# Reviewing a minibinder against a Myxococcota DUF971 protein

A tyrosine at the start of a strand, just past a glycine-serine turn, marked the site on this target, a DUF971 domain-containing protein from Myxococcota. All structures and binding effects described here were computed, not measured.

Target sequence: MSETIQPVEIHAPQGAQRLEIVWEDGVRAGYSHRVLRGFCPCAKCQGHQGPIQWLEYIEAYPPEKLLIDEIFEVGSYAIGFKFSDGHSTGIYRYGLLRALTGLEGRSFEQLRTVSFER

Starting minibinder, 94 residues: DIYLNPRSREARERRRRYLQQGDPEYMAEQVYTMMDMYRKGGGDLAKYGATRQDVRDVLEAFQRMSPAKKRAVAAMLPGMTPADIERFLERALQ

Here is the predicted structure of the unmutated complex.
Amino acid sequence: MSETIQPVEIHAPQGAQRLEIVWEDGVRAGYSHRVLRGFCPCAKCQGHQGPIQWLEYIEAYPPEKLLIDEIFEVGSYAIGFKFSDGHSTGIYRYGLLRALTGLEGRSFEQLRTVSFER
Amino acid sequence: DIYLNPRSREARERRRRYLQQGDPEYMAEQVYTMMDMYRKGGGDLAKYGATRQDVRDVLEAFQRMSPAKKRAVAAMLPGMTPADIERFLERALQ
């Protein structure tokens, strides 16, 4: 997966619980808020070593804890989210975001079987 | 609805604002991410889309933090002192 892939547009429609990204290669993808929160890469969520894994405790979150209150750019290479559960420390490099493509709508059992390199 | 164009002036100002808040946990995540990109890229951050300005912004924000906050950042980064963090950022800027 290319680590230099760049988004050209990022959109979080109100009420949809869904992030939309248009990638520079023309791919248009959606990402549920739960998937984004459940693969948060920060040290509190994942430690400093090992792959980024599904955070099982996110399965129990009600939708109101998974709202995206803010999206902020991190350098020229990543974005972060402020989630309504108060969590805002994840730095999602664009390569990670792109790797999450296709996980929207997956069951929790399926999400528990995948992981991503930092 | 939230819309972002990552290359806009507003995006740059937002990035700067978050860094300037002086949150040690956010700074530690930034430094860790930069160290990881630096190591994996053999010193070439452009392999991950990061620029010299990105590094300069983090370095300047870290330099503005109080000594207590710098120590808090270092405590979240195993084996690093505030001086180690600054030296890394200066090297990555070159």

In the starting model, the binder's first strand paired with target I10 and A12, and helix 1 lay along target E70 to G75. Helix 2 ran past target K44, I91 and R93, while helix 3 reached the tyrosine, target Y77. Each variant changed the binder and was compared with the baseline, the best design up to that point.

## 1. A50L

A50L underperformed in silico and was dropped. This loop position rested against target Y77 as either alanine or leucine, and neighbouring binder G49 gained a backbone hydrogen bond to target S76. The contacts did not explain the setback.

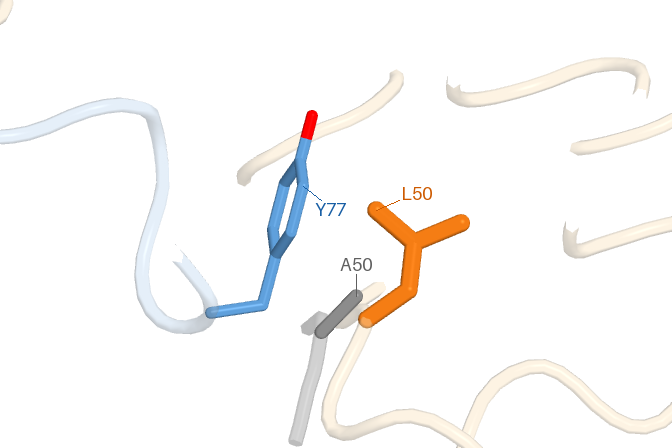
A50L beside target Y77, with the old side chain in gray, the new one in orange and the target in blue. Dashes in these pictures mark polar contacts in a single prediction; the text counts only contacts that most of the models share.

## 2. K40R

K40R, in helix 2, was predicted to be tolerated, leaving the baseline in place. Lysine had hydrogen-bonded to the backbone of target R118, whereas arginine formed a salt bridge with target E117. Both sat near the like charge of target R93, and the change probably amounted to an even trade.

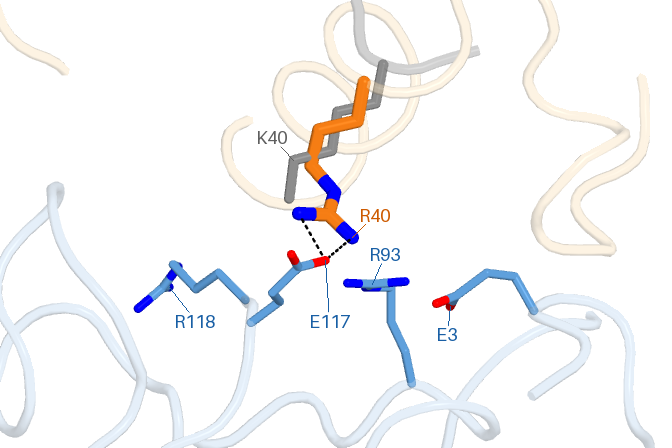
K40R among target E3, R93, E117 and R118.

## 3. M37E

With M37E, the variant was expected to be a much weaker binder. The helix 2 methionine had lain against target Y77 and R93. Glutamate made a salt bridge with the arginine but left the tyrosine, suggesting that charge pairing could not replace nonpolar contact with the ring.

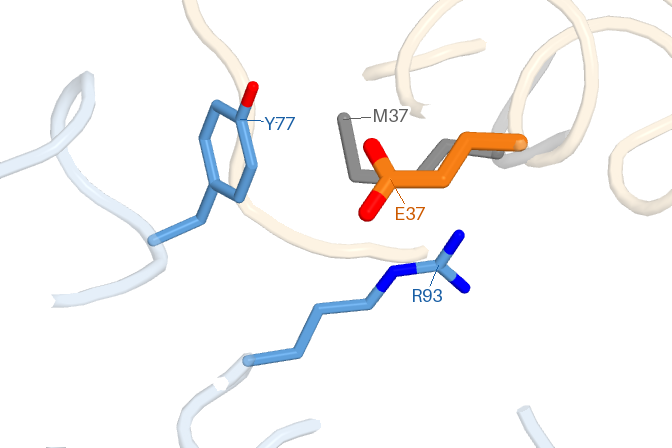
M37E with target Y77 and R93.

## 4. D1W, A11I and Y48M

Together, D1W, A11I and Y48M came out level in the prediction and were not kept. The N-terminal tryptophan still met target P13 but lacked aspartate's hydrogen bonds to target H11 and Q14. Isoleucine in helix 1 only grazed target E73, and the loop methionine took over tyrosine's contact with target E3. Individual effects could not be separated.

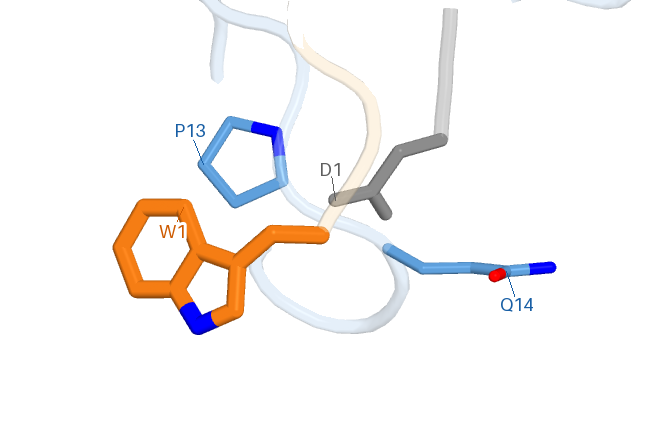
D1W near target P13 and Q14, with the old binder laid onto the new pose.

## 5. D54R

D54R was predicted to be severely damaging. From helix 3, aspartate had nestled against target G75, S76 and Y77, hydrogen-bonding to the serine's backbone and side chain. Arginine touched only target V74 and G75. A short hydrogen-bond acceptor apparently suited this turn far better than a long, positive donor.

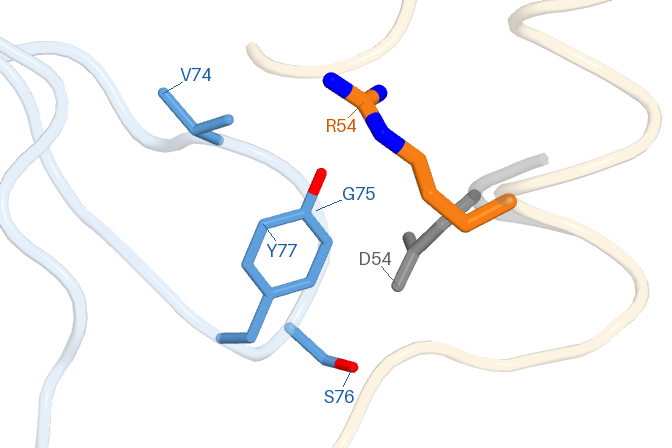
D54R alongside target V74, G75, S76 and Y77.

## 6. R15N

R15N made little difference in silico and was set aside. Asparagine in helix 1 stayed against target E73 and V74 but gave up arginine's hydrogen bond to the target G75 backbone. Binder R14 also lost its salt bridge with target E73, so neither bond seemed essential in this baseline.

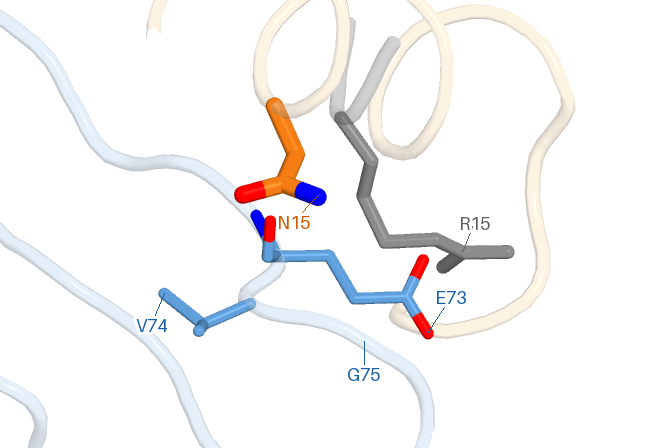
R15N facing target E73, V74 and G75.

## 7. M37S

M37S came out behind in the prediction. Serine hydrogen-bonded to target R93 but lost methionine's packing against that residue and target Y77. As with glutamate, a polar bond seemed a poor substitute for a long nonpolar side chain spanning the two.

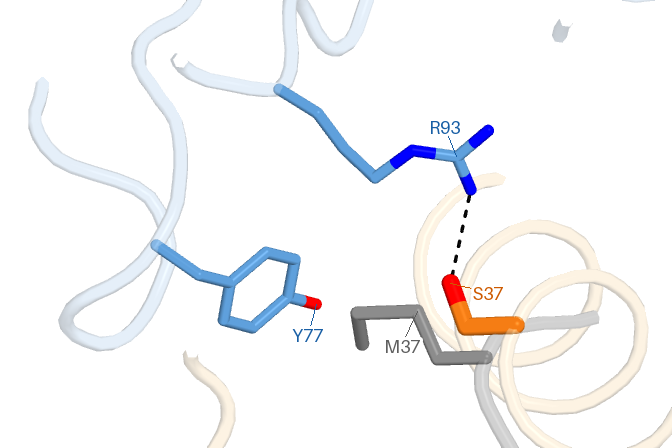
M37S near target Y77 and R93.

## 8. L19Y

L19Y outperformed the starting design in silico and became the baseline. Leucine in helix 1 had made no lasting contact, while tyrosine leaned on target G75 and hydrogen-bonded to its backbone. Glycine leaves the main chain accessible, which plausibly suited a ring tipped with a hydroxyl. Next door, binder Y18 exchanged contact with target E70 for target V74.

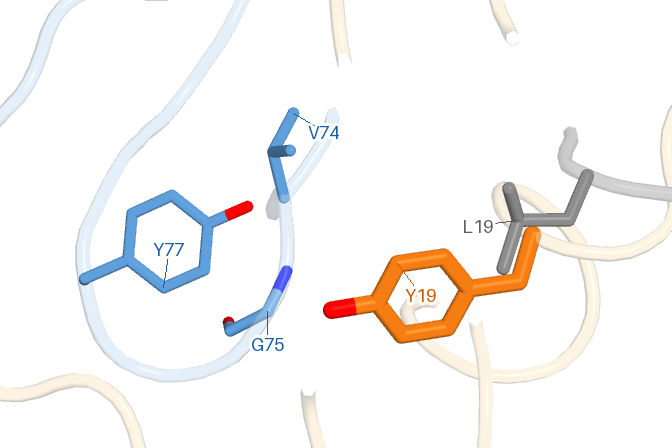
L19Y with target V74, G75 and Y77.

## 9. Y26S

Y26S was predicted to be neutral and was not adopted. In the new baseline, this helix 2 tyrosine hydrogen-bonded to target S88 and rested on target T89. Serine held on to neither, which suggested that the tyrosine added little net benefit.

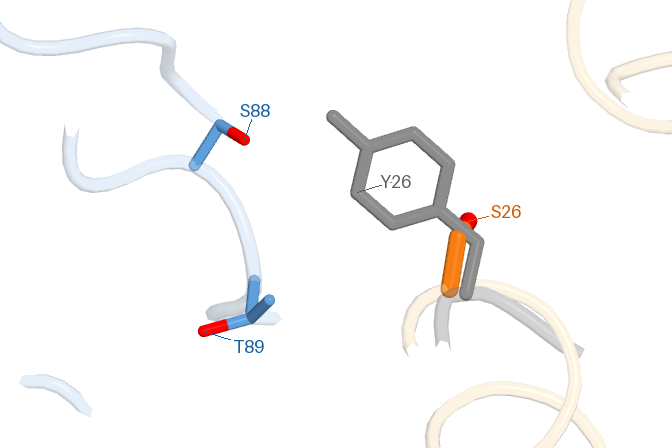
Y26S opposite target S88 and T89.

## 10. Y26A

The Y26A variant matched the baseline in silico and did not replace it. Alanine also gave up the contacts with target S88 and T89, so serine's hydroxyl had probably not been compensating for the missing ring.

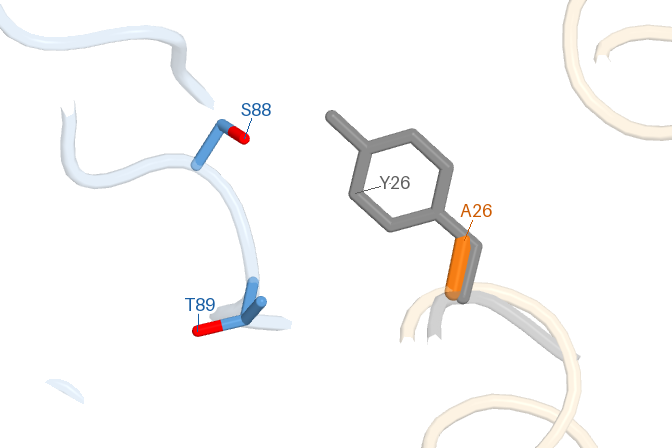
Y26A near target S88 and T89.

## 11. Q30A

Q30A came out ahead in the prediction and joined L19Y in the baseline. Glutamine in helix 2 had pressed against target I91, which alanine only brushed. Binder Y18 now reached that isoleucine, and binder Y19 gained a hydrogen bond to target Y77. The smaller side chain may have made room for both rings.

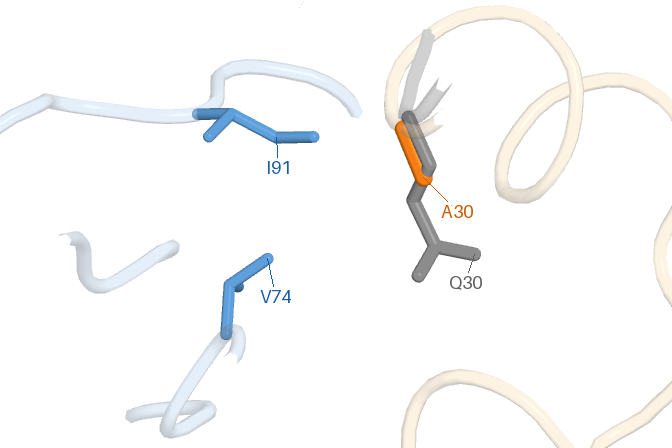
Q30A with target V74 and I91.

## 12. Y26L

Y26L left predicted binding about where it was, and tyrosine stayed. Leucine preserved the contact with target T89 but neither touched nor hydrogen-bonded to target S88. Once more, the tyrosine's contacts appeared dispensable.

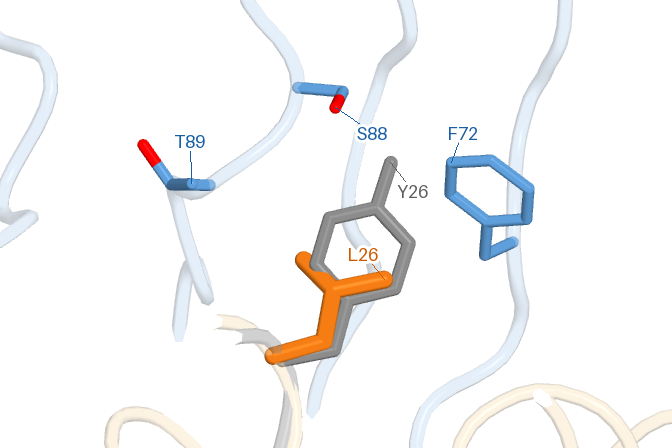
Y26L among target F72, S88 and T89.

## 13. Q21M, Y26H and M80Y

The variant combining Q21M, Y26H and M80Y was expected to be a stronger binder, and all three changes entered the baseline. The loop methionine at position 21 found target F72, a natural nonpolar partner, where glutamine had made no lasting contact. Histidine retained tyrosine's contacts with target S88 and T89 and added a hydrogen bond to the serine's backbone. Loop position 80 had no consistent target partner before or after. Either new contact could have helped, but no change was tested alone.

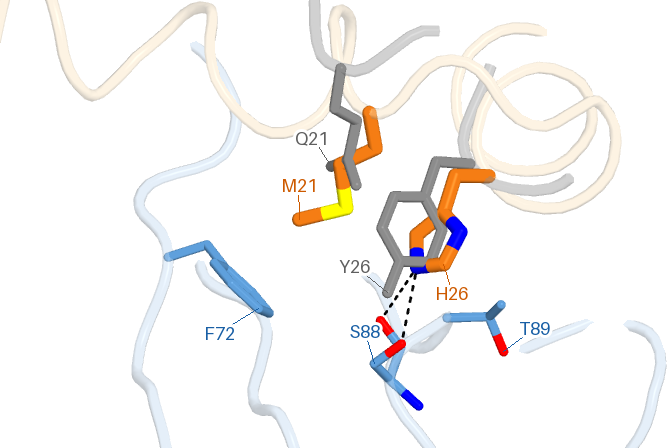
Y26H and Q21M with target F72, S88 and T89.

## 14. A11R

A11R brought no clear predicted gain or loss and was left out. Alanine in helix 1 had only skimmed target E73, whereas arginine formed a salt bridge with it, as did binder R15. Binder R14 already paired with that glutamate, so further positive charge may have been redundant.

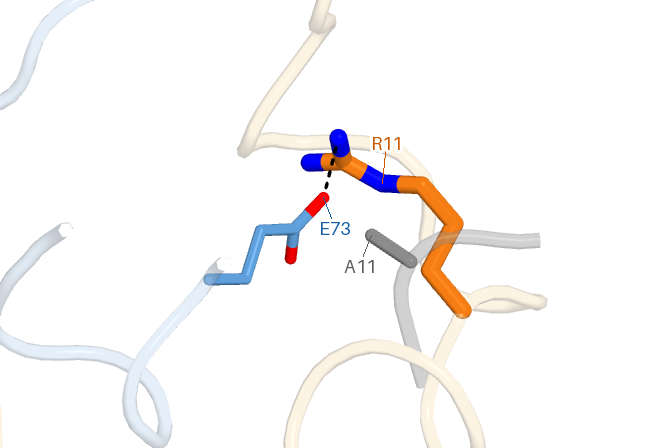
A11R beside target E73.

## 15. Y32G, T33V and A50V

As a set, Y32G, T33V and A50V were predicted to be tolerated, and the baseline stood. In helix 2, glycine abandoned tyrosine's packing and hydrogen bond with target H48, while valine kept threonine's contacts with target I91 and R93. Binder V50 still met target Y77, and binder D36 lost its salt bridge to target R93. The lost contacts were perhaps minor, or offset within the set.

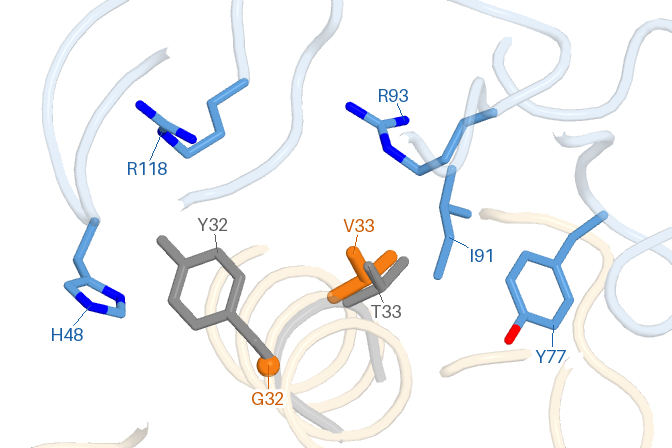
T33V and Y32G among target H48, Y77, I91, R93 and R118.

## 16. R14E, M21S and H26A

R14E, M21S and H26A together fell far behind in the prediction. Glutamate in helix 1 replaced a salt bridge to target E73 with a like charge, serine let go of target F72, and alanine lost target S88 and T89. Binder R15 picked up a salt bridge to target E73, apparently without making up the difference. Alanine at position 26 had been tolerated earlier, but in place of tyrosine and in another baseline, so the blame could not be assigned.

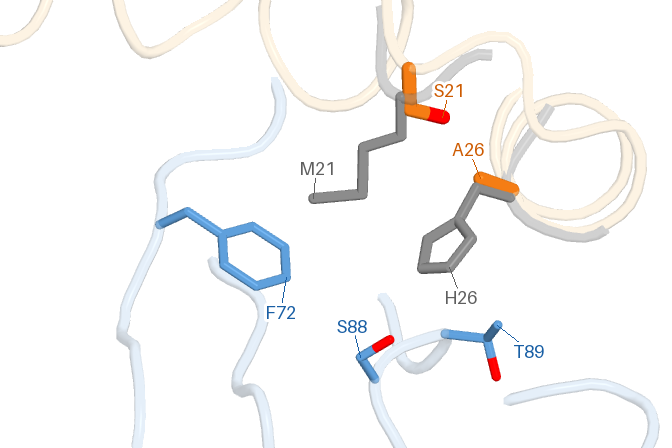
H26A and M21S near target F72, S88 and T89.

## 17. E29F, K40S and G49H

The variant carrying E29F, K40S and G49H underperformed in silico. Phenylalanine in helix 2 remained against target C42 and I91 but could not make glutamate's hydrogen bond to the target A43 backbone. Serine lost lysine's bond to the target R118 backbone, while the loop histidine gained bonds to the backbones of target E3 and T4. The losses along helix 2 may have outweighed those gains.

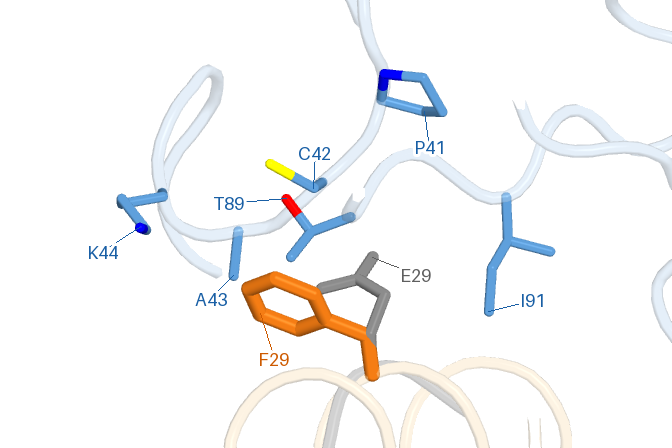
E29F among target P41, C42, A43, K44, T89 and I91.

## 18. P6L, R15N and H26A

Combining P6L, R15N and H26A was predicted to be highly damaging. The loop leucine kept proline's contacts, reached target E73 and added a backbone hydrogen bond with target V8. Asparagine left target G75 for target E73, which lost its salt bridge with binder R14, and alanine again gave up target S88 and T89. Both variants that removed binder H26 fared much worse, hinting that it mattered, though each carried other changes.

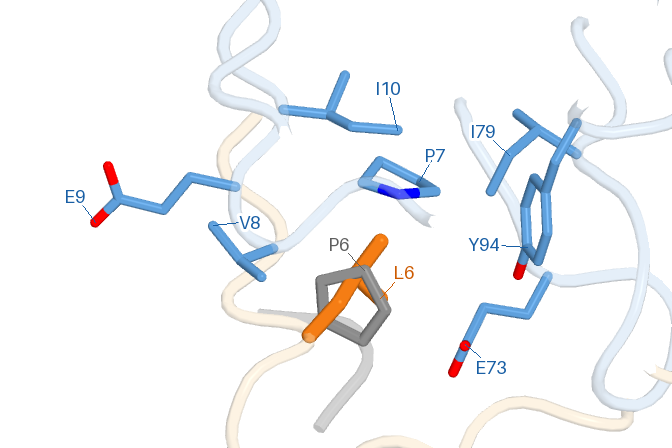
P6L with target P7, V8, E9, I10, E73, I79 and Y94.

## The resulting design

The best design was variant 13, carrying L19Y, Q21M, Y26H, Q30A and M80Y. It came out far ahead of the start in the prediction, with a confidently modelled interface.

Final sequence: DIYLNPRSREARERRRRYYQMGDPEHMAEAVYTMMDMYRKGGGDLAKYGATRQDVRDVLEAFQRMSPAKKRAVAAMLPGYTPADIERFLERALQ

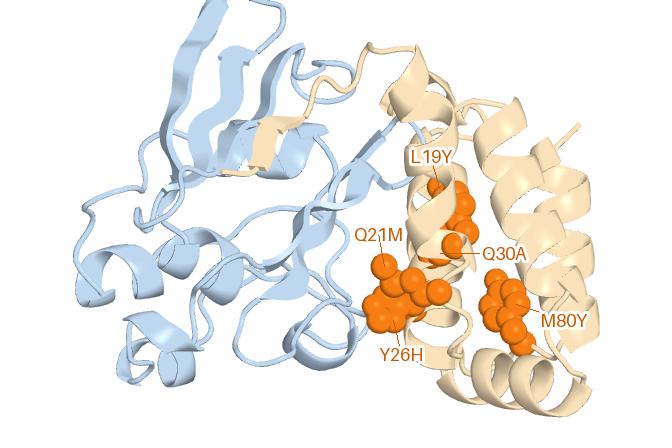
The final complex, with the target in pale blue, the binder in pale orange and the changed side chains as orange spheres.

## What this target wants from a binder

The predictions favored a close fit around target G75, S76 and Y77. That meant a short hydrogen-bond acceptor at binder position 54, a long nonpolar side chain at 37, and a tyrosine at 19 to reach the turn's backbone. Alanine at binder position 30 was preferred to glutamine, probably because it made room for nearby rings.

With less certainty, they favored binder M21 against target F72 and binder H26 against target S88 and T89, since these were only tested in combinations. The binder's strand pairing with target I10 and A12 was present in both the starting and final models.

The changes to avoid were arginine at binder position 54, glutamate or serine at 37, and leucine at 50. New salt bridges from binder positions 11, 37 and 40 brought no predicted advantage.